Student: The target is a HEAT repeat domain-containing protein from Pseudomonadota: MSTLGEILDQLHDRAQVYQILAESGDLVLMSRLDQIAVETEADVREIALGAVRAFTASADAEAWVRLIGRIQDSQSPAGACLGEMITWSMKQ

The starting minibinder is: MSKEERKEIKKELKRAEESFNILIDIANEMEKRIRKAKKELKDRGDDSDDDETKEIKKQLEKDKAIYKMASNIVIKLEKQIEELEELLKQ

Predicted starting complex, target first:
């Protein structure tokens, strides 16, 4: 069982991906995610899940430190965590 | 305390609990990576000098630093959560 897979399972039980990201206030990311979902004909939830899996498998130490910082600075830690992993994944 | 103040304390508690749970997950991931790296180094011999062994040692030290960072924050959040829960009892 993936440690960060539990984060997504918890988020799924309580809110949709867009709801969680909206709580963080990152409207630019929400717009980009929606555009990617339309362009690729993909489920937004699958895009988010893929980003979490990719981050867990491949992110370097600097990415993990940045993630921790975003979580600490945010009014919505779950939104910050998910948003940072998606943002990182888009740049790979 | 006022209704508005209680609402703000509950909001901060939810925030702290989310951070706590996520940072626990991060620490657990680092612990798994640290355990794997220590086993690999043991299998290779601790005094090995090749480039692959040096890279494993370098990554191990980075993972230890992240683990320590996450663990320290978890300890602080645990205290914050206890304080917020106590305020809600008043």
């Amino acid at each position: 069982m993936s440690t960060l897979g539990e984060i997504l399972d918890q988020l799924h039980d309580r809110a949709q991906v867009y709801q969680i990201l909206a709580e963080s206030g990152d409207l630019v990311l929400m717009s980009r995610l929606d555009q990617i979902a339309v362009e690729t004909e993909a489920d937004v939830r699958e895009i988010a899940l893929g980003a979490v899996r990719a981050f867990t498998a491949s992110a370097d130490a600097e990415a993990w430190v940045r993630l921790i910082g975003r979580i600490q600075d945010s009014q919505s830690p779950a939104g910050a965590c998910l948003g940072e992993m998606i943002t990182w994944s888009m740049k790979q | 305390m006022s209704k508005e103040e209680r609402k703000e304390i509950k909001k901060e508690l939810k925030r702290a609990e989310e951070s706590f749970n996520i940072l626990i997950d991060i620490a657990n991931e680092m612990e798994k990576r640290i355990r794997k790296a220590k086993k690999e180094l043991k299998d290779r011999g601790d005094d090995s000098d090749d480039d692959e062994t040096k890279e494993i040692k370098k990554q191990l030290e980075k993972d230890k630093a992240i683990y320590k960072m996450a663990s320290n924050i978890v300890i602080k959040l645990e205290k914050q959560i206890e304080e917020l829960e106590e305020l809600l009892k008043q």

Tutor: All structures and binding changes here are computed predictions, not measurements.

Student: Binder Ser19 touches target Pro77, Ile22 sits against target Ile7, Pro77, Ala78 and Cys81, and Ile73 meets target Gln72. Would p.Ser19Ile/p.Ile22Leu/p.Ile73Val bind more weakly or more strongly?

Tutor: Much more weakly, the prediction says. Ile19 and Leu22 both reach target Ile71, Leu22 trades Ile7 and Ala78 for Thr3 and Leu4, and Val73 keeps Gln72. These contacts don't explain the drop.

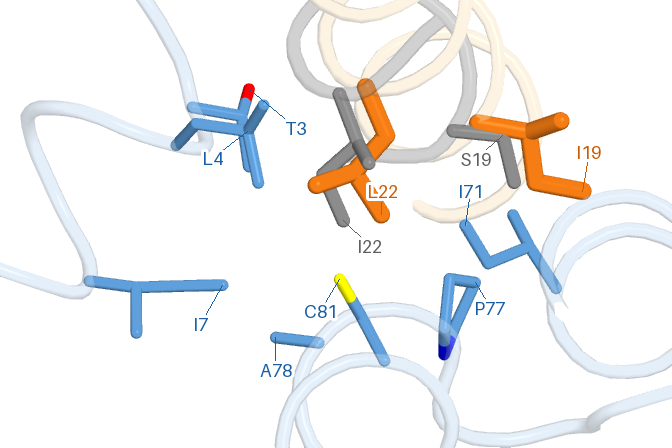
Mutations p.Ile22Leu/p.Ser19Ile near target Ile7, Ile71 and Pro77, with old side chains gray, new ones orange and target residues blue. These views use one predicted model apiece and draw its polar contacts as dashes; some don't hold up in repeat predictions, and the text doesn't count them.

Student: Binder Glu29 rests on target Thr56 and Trp64, while Ala70 grazes target Ile68. Is p.Glu29Asp/p.Ala70Leu tighter, looser or the same?

Tutor: Predicted to be far looser. Leu70 meets Ile68, but Asp29 and binder Ile66 both lose Trp64. Uncovering that large ring may be costly.

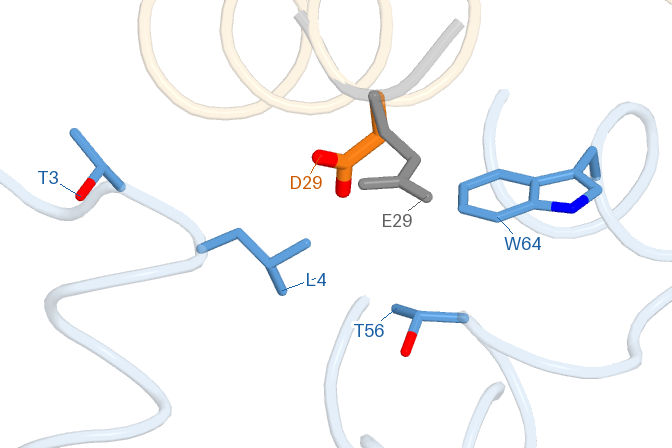
Mutation p.Glu29Asp near target Thr56 and Trp64.

Student: Binder Arg15 hydrogen-bonds to the target's Ser74 backbone and lies along its Gln75 and Pro77. How does p.Arg15Gln/p.Glu29Asp/p.Ala70Val compare with the current lead?

Tutor: Its predicted affinity falls far short, with no reliable placement on the target. Shortening both Arg15 and Glu29 may remove two supports.

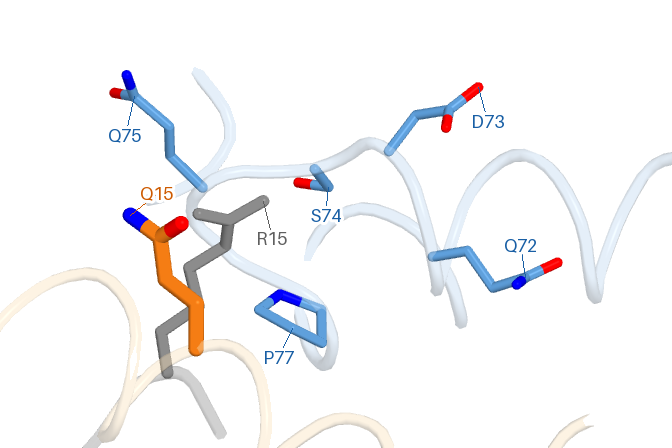
Mutation p.Arg15Gln near target Ser74, Gln75 and Pro77.

Student: Binder Glu18 touches target Pro77 and bonds to the Ala78 backbone; binder Ile26 nestles among target Leu4, Trp64, Leu67 and Ile68. What is your verdict on p.Arg15Lys/p.Glu18Asp/p.Ile26Arg?

Tutor: Unfavourable; modelled binding goes down, and the binder sits differently. Lys15 and Asp18 lose the backbone bonds, while Arg26 meets target Ile68 and hydrogen-bonds to Gln72. A charge probably suits Ile26's hydrophobic site poorly.

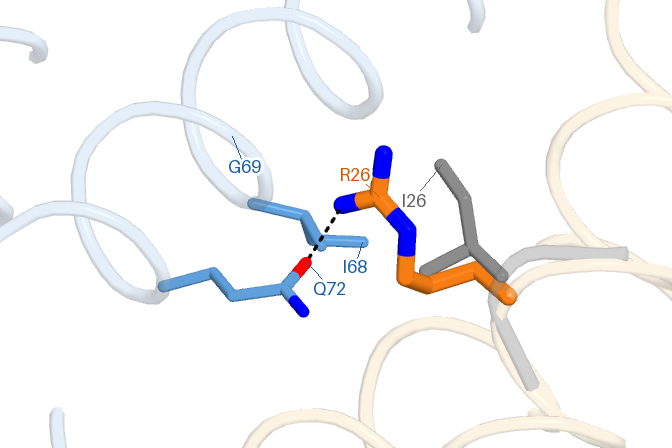
Mutation p.Ile26Arg near target Ile68 and Gln72, with the old binder laid onto the new pose.

Student: Binder Arg33 only brushes target Ala59 and Trp64. Does p.Ile22Ala/p.Ile26Arg/p.Arg33Glu, which also replaces two well-packed isoleucines, disrupt association?

Tutor: Yes, severely in the prediction, which finds no convincing arrangement. Shrinking one hydrophobic anchor and charging the other plausibly undoes the interface's centre.

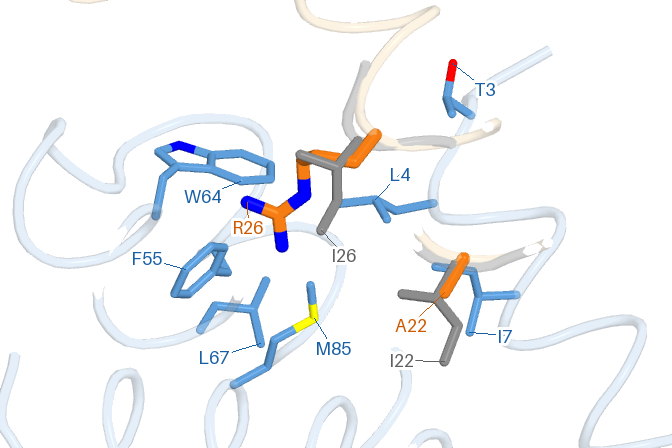
Mutations p.Ile26Arg/p.Ile22Ala near target Leu4, Ile7 and Trp64, with the variant laid onto the earlier pose.

Student: Assess whether p.Glu18Ile/p.Ile22Val/p.Arg33Leu damages binding. Binder Glu18 and Ile22 both adjoin target Pro77 and Ala78.

Tutor: It does; predicted binding suffers greatly, leaving the placement uncertain. Isoleucine cannot make Glu18's side-chain hydrogen bond, and valine may underfill position 22.

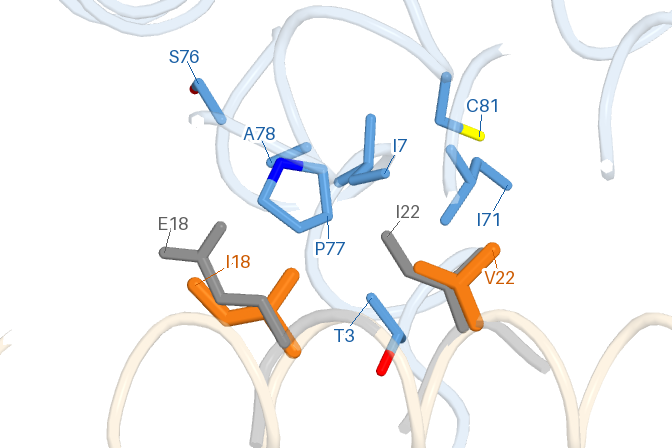
Mutations p.Ile22Val/p.Glu18Ile near target Pro77, Ala78 and Cys81.

Student: On the second helix, binder Ala70 lies near target Ile68 and Ile73 touches target Gln72. Would p.Ala70Arg/p.Ile73Lys be weaker or stronger than the current lead?

Tutor: Much weaker, most likely. Lys73 reaches Ile68 and hydrogen-bonds to Gln72, while Arg70 contributes little. Binder Glu29 loses target Thr56 and Met69 loses target Val65, so the new bond may come at the expense of packing.

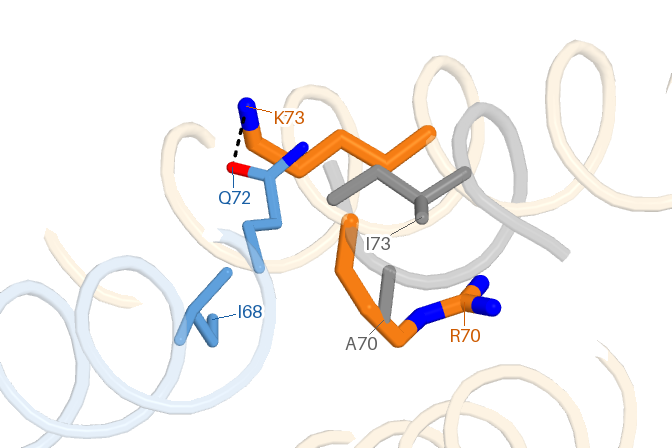
Mutations p.Ile73Lys/p.Ala70Arg near target Ile68 and Gln72.

Student: Binder Lys11 skims target Gln75, Met30 leans on target Trp64, and Ile66 covers target Ala61 and Trp64. Tighter, looser or the same for p.Lys11Arg/p.Met30Ile/p.Ile66Met?

Tutor: Far looser, as modelled. Met66 adds target Val65, but neither Arg11 nor Ile30 holds a contact. Methionine's flexible length may be needed to reach Trp64 from position 30.

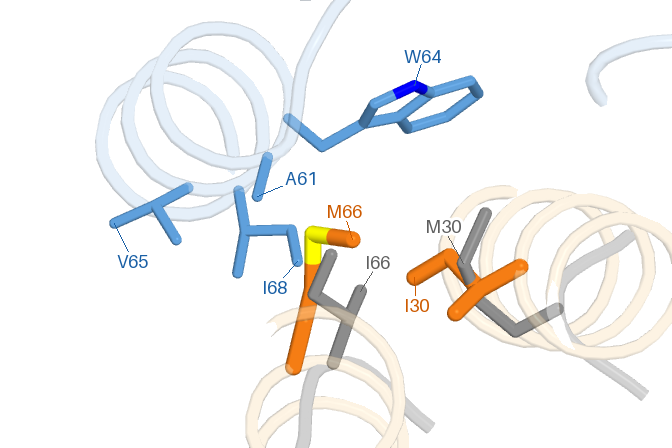
Mutations p.Ile66Met/p.Met30Ile near target Ala61, Trp64 and Val65.

Student: Binder Leu23 packs against target Ile68, Glu18 against the Pro77 region and Ile66 against Trp64. How does p.Glu18Arg/p.Leu23Arg/p.Ile66Phe compare?

Tutor: It falls far below the current lead in predicted affinity, without a dependable pose. Charge reversal at 18, charge beside Ile68 and bulk at 66 could each contribute.

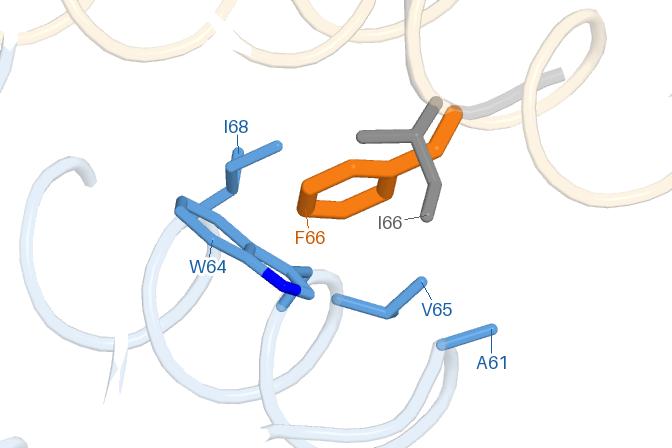
Mutation p.Ile66Phe near target Ala61 and Trp64, with the variant laid onto the earlier pose.

Student: What about p.Glu18Arg/p.Glu29Pro/p.Ala70Leu, at binder positions facing target Ala78, Trp64 and Ile68 respectively?

Tutor: Strongly unfavourable; computed binding goes down and no clear pose emerges. Arginine cannot accept a backbone hydrogen bond as glutamate can, and proline probably distorts the first helix.

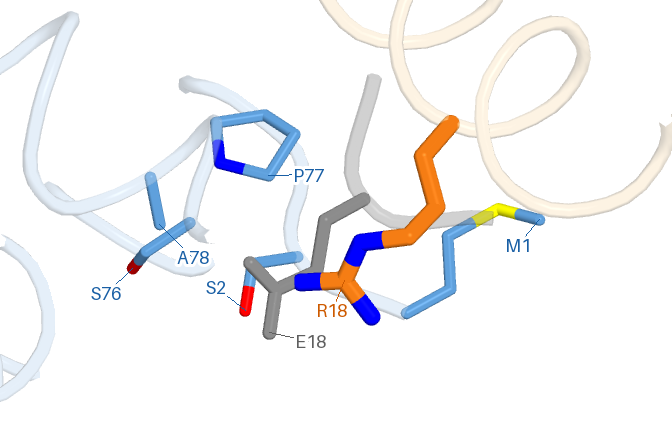
Mutation p.Glu18Arg near target Ser2, Pro77 and Ala78.

Student: Binder Ile66 contacts target Ala61 and Trp64, and Met69 contacts target Val65 and Ile68. Does p.Ile66Val/p.Met69Leu disrupt association?

Tutor: No, association is predicted to improve, and this becomes the current lead. Val66 keeps only Ala61 and Leu69 only Ile68. However, binder Asn21 now touches target Thr3, and binder Asp25 and Arg33 bond to the backbone of target Leu4 and Ala59 respectively. More compact side chains may let the helices settle better.

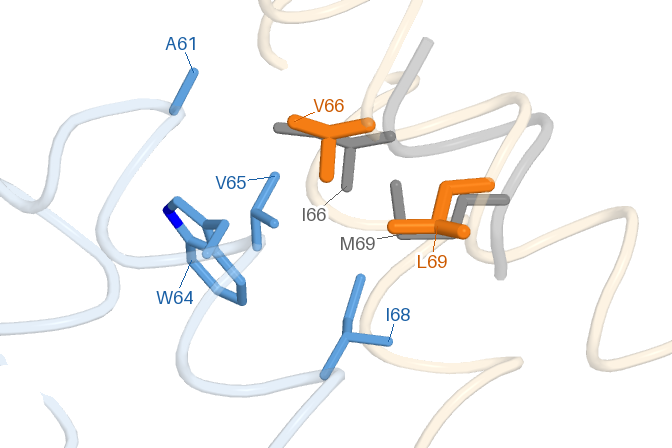
Mutations p.Ile66Val/p.Met69Leu near target Ala61, Trp64, Val65 and Ile68.

Student: Binder Glu18 now touches target Ser2 as well as Pro77 and Ala78, and Leu23 still meets target Ile68. Is p.Glu18Trp/p.Leu23Phe damaging?

Tutor: It is; modelled binding suffers. Trp18 meets target Ile7 and Ala78, and Phe23 adds Ile71, but the backbone bonds from binder positions 15 and 18 vanish. Aromatic packing apparently doesn't compensate.

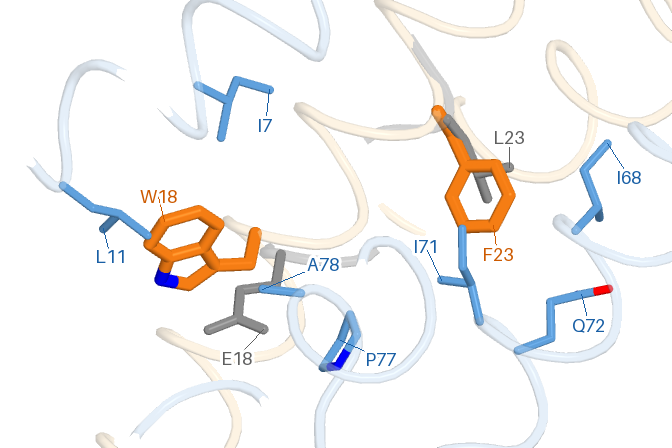
Mutations p.Glu18Trp/p.Leu23Phe near target Ile7, Ile68, Ile71 and Ala78.

Student: Binder Glu18 and Ser19 flank target Pro77, while binder Leu77 grazes target Gln72. Weaker or stronger for p.Glu18Ile/p.Ser19Phe/p.Leu77Phe?

Tutor: Much weaker, most likely. Phe19 spreads over target Ile71, Gln72 and Pro77, but Phe77 finds no lasting partner and Ile18 retains only Pro77. Losing the Ala78 bond is again a suspect.

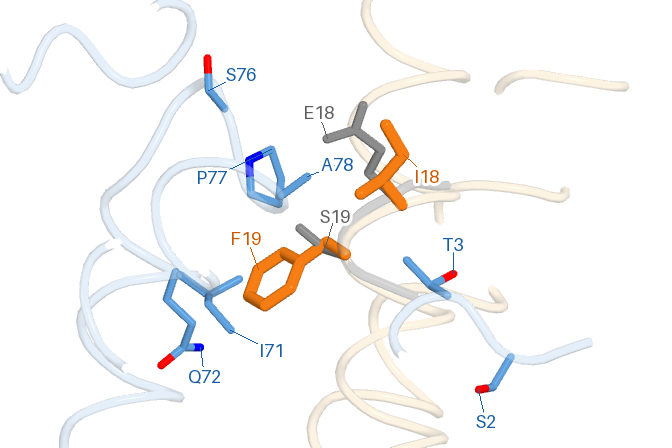
Mutations p.Glu18Ile/p.Ser19Phe near target Ile71, Gln72, Pro77 and Ala78.

Student: Binder Asn21 touches target Met1 and Thr3; Ile22 touches target Thr3, Pro77, Ala78 and Cys81. Tighter, looser or the same for p.Asn21Ser/p.Ile22Leu?

Tutor: About the same, by prediction, so the current lead stays. Ser21 shifts to target Ser2, Leu22 exchanges Ala78 for Leu4 and Ile71, and binder Ser19 loses Pro77. Leucine seems tolerable here, despite the first trial.

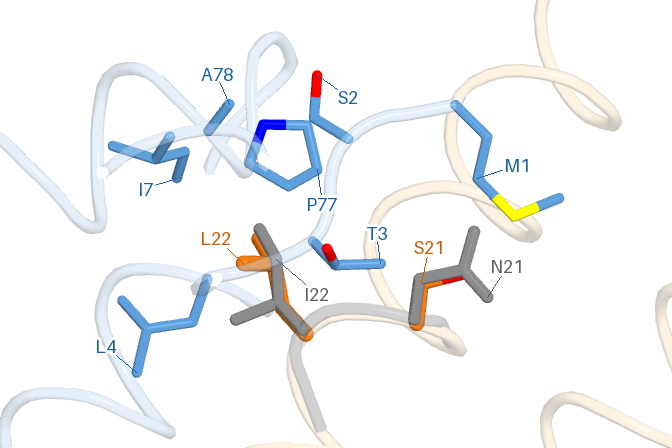
Mutations p.Ile22Leu/p.Asn21Ser near target Ser2, Thr3, Leu4 and Pro77.

Student: Binder Ser19 rests on target Pro77 and Val66 on target Ala61. How does p.Ser19Gln/p.Val66Gly compare with the current lead?

Tutor: It closely matches it in predicted affinity and isn't kept. Gln19 retains Pro77 and bonds to the backbone of target Ile71 and Gln72, while Gly66 hardly reaches the target. Gain and loss may cancel.

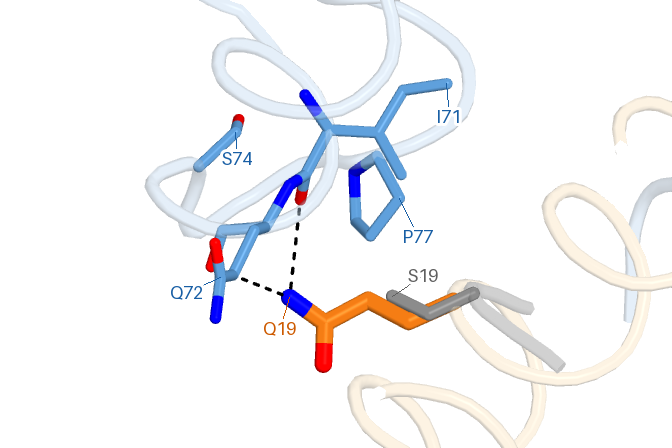
Mutation p.Ser19Gln near target Ile71, Gln72 and Pro77.

Student: Your verdict on p.Leu23Lys/p.Ile73Val, where the binder's old residues contact target Ile68 and Gln72 respectively?

Tutor: Unfavourable; expected binding goes down. Lys23 leaves Ile68 for target Ile71 and a hydrogen bond to Gln72, Val73 nearly loses contact, and binder Arg15 loses its backbone bond. A bond to Gln72's side chain again seems poor compensation.

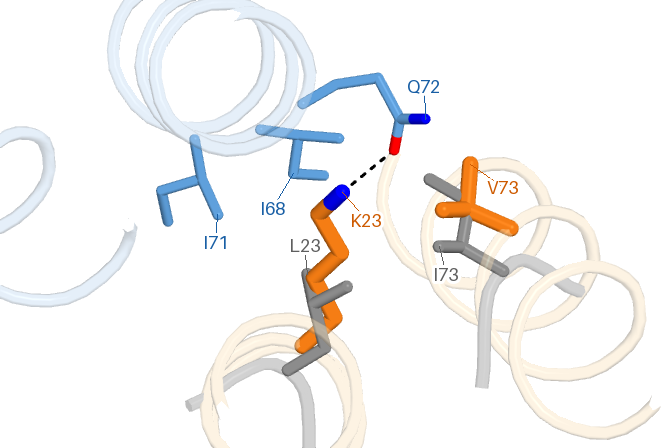
Mutations p.Leu23Lys/p.Ile73Val near target Ile68, Ile71 and Gln72.

Student: Binder Asn21 and Ile22 share target Thr3, and Glu29 lies on target Thr56 and Trp64. Does p.Asn21Gly/p.Ile22Leu/p.Glu29Ile disrupt association?

Tutor: No, it is predicted to promote it, giving a new current lead. Gly21 just brushes Thr3, Leu22 again reaches target Leu4 and Ile71, and Ile29 keeps Trp64. Binder Val66 also meets Trp64, and Asp25 bonds to Thr3's backbone. Since Leu22 with Ser21 made little difference, a hydrophobic partner for Trp64 or extra room at 21 may matter, though neither is isolated.

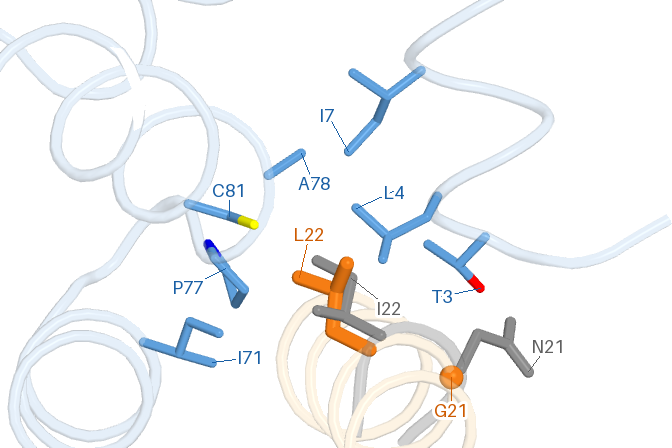
Mutations p.Ile22Leu/p.Asn21Gly near target Thr3, Leu4, Ile71 and Pro77.

Student: Binder Leu22 now spans target Thr3, Leu4, Ile71, Pro77 and Cys81, while Met30 and Val66 both touch target Trp64. Assess whether p.Leu22Ile/p.Met30Leu/p.Val66Leu damages binding.

Tutor: It does, heavily, in the prediction. Ile22 swaps Leu4 and Ile71 for target Ile7 and Ala78, and Leu66 adds target Val65. Leu30 loses Trp64, as Ile30 did, and the bonds to target Thr3 and Ala59 disappear. Less reach at 30 and more bulk at 66 may unseat the binder.

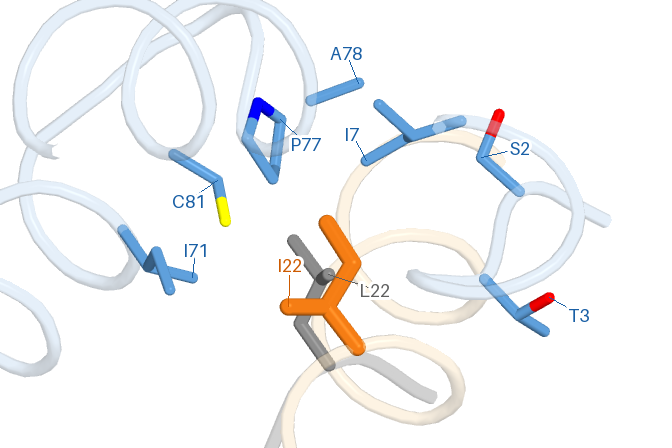
Mutation p.Leu22Ile near target Ile7, Ile71, Pro77 and Ala78.

Student: Which design comes out best?

Tutor: The one carrying p.Asn21Gly/p.Ile22Leu/p.Glu29Ile/p.Ile66Val/p.Met69Leu, with a confidently modelled interface and far better predicted binding than the start: MSKEERKEIKKELKRAEESFGLLIDIANIMEKRIRKAKKELKDRGDDSDDDETKEIKKQLEKDKAVYKLASNIVIKLEKQIEELEELLKQ

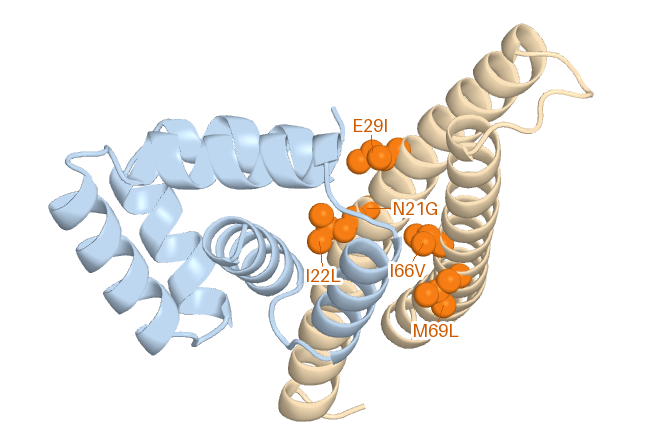
The final complex, with the target pale blue, the binder pale orange and side chains that differ from the start as orange spheres.

Student: What does this target want from a binder?

Tutor: Mutations came in groups, so single-position preferences are inferences. The predictions favour an aliphatic centre: binder Leu22 between target Leu4, Ile71 and Pro77, Ile26 against target Trp64, Leu67 and Ile68, and Leu23 and Leu69 on Ile68. Target Trp64 is further covered by binder Ile29, the long Met30 and the compact Val66, while binder Ile73 rests on target Gln72.

Around that centre, they favour polar side chains that bond to the target's backbone: binder Arg15 to Ser74, Glu18 to Ala78, Asp25 to Thr3 and Leu4, and Arg33 to Ala59. Positions 19 and 21 can stay small, and 19 also appears to accept glutamine.

They argue against replacing Arg15, Glu18 or Met30, shrinking 22, putting positive charge at 23, 26 or 73, or using aspartate or proline at 29. Large hydrophobic residues at 19 or 66 and anything bigger than alanine at 70 also appear only in variants with weaker predicted binding.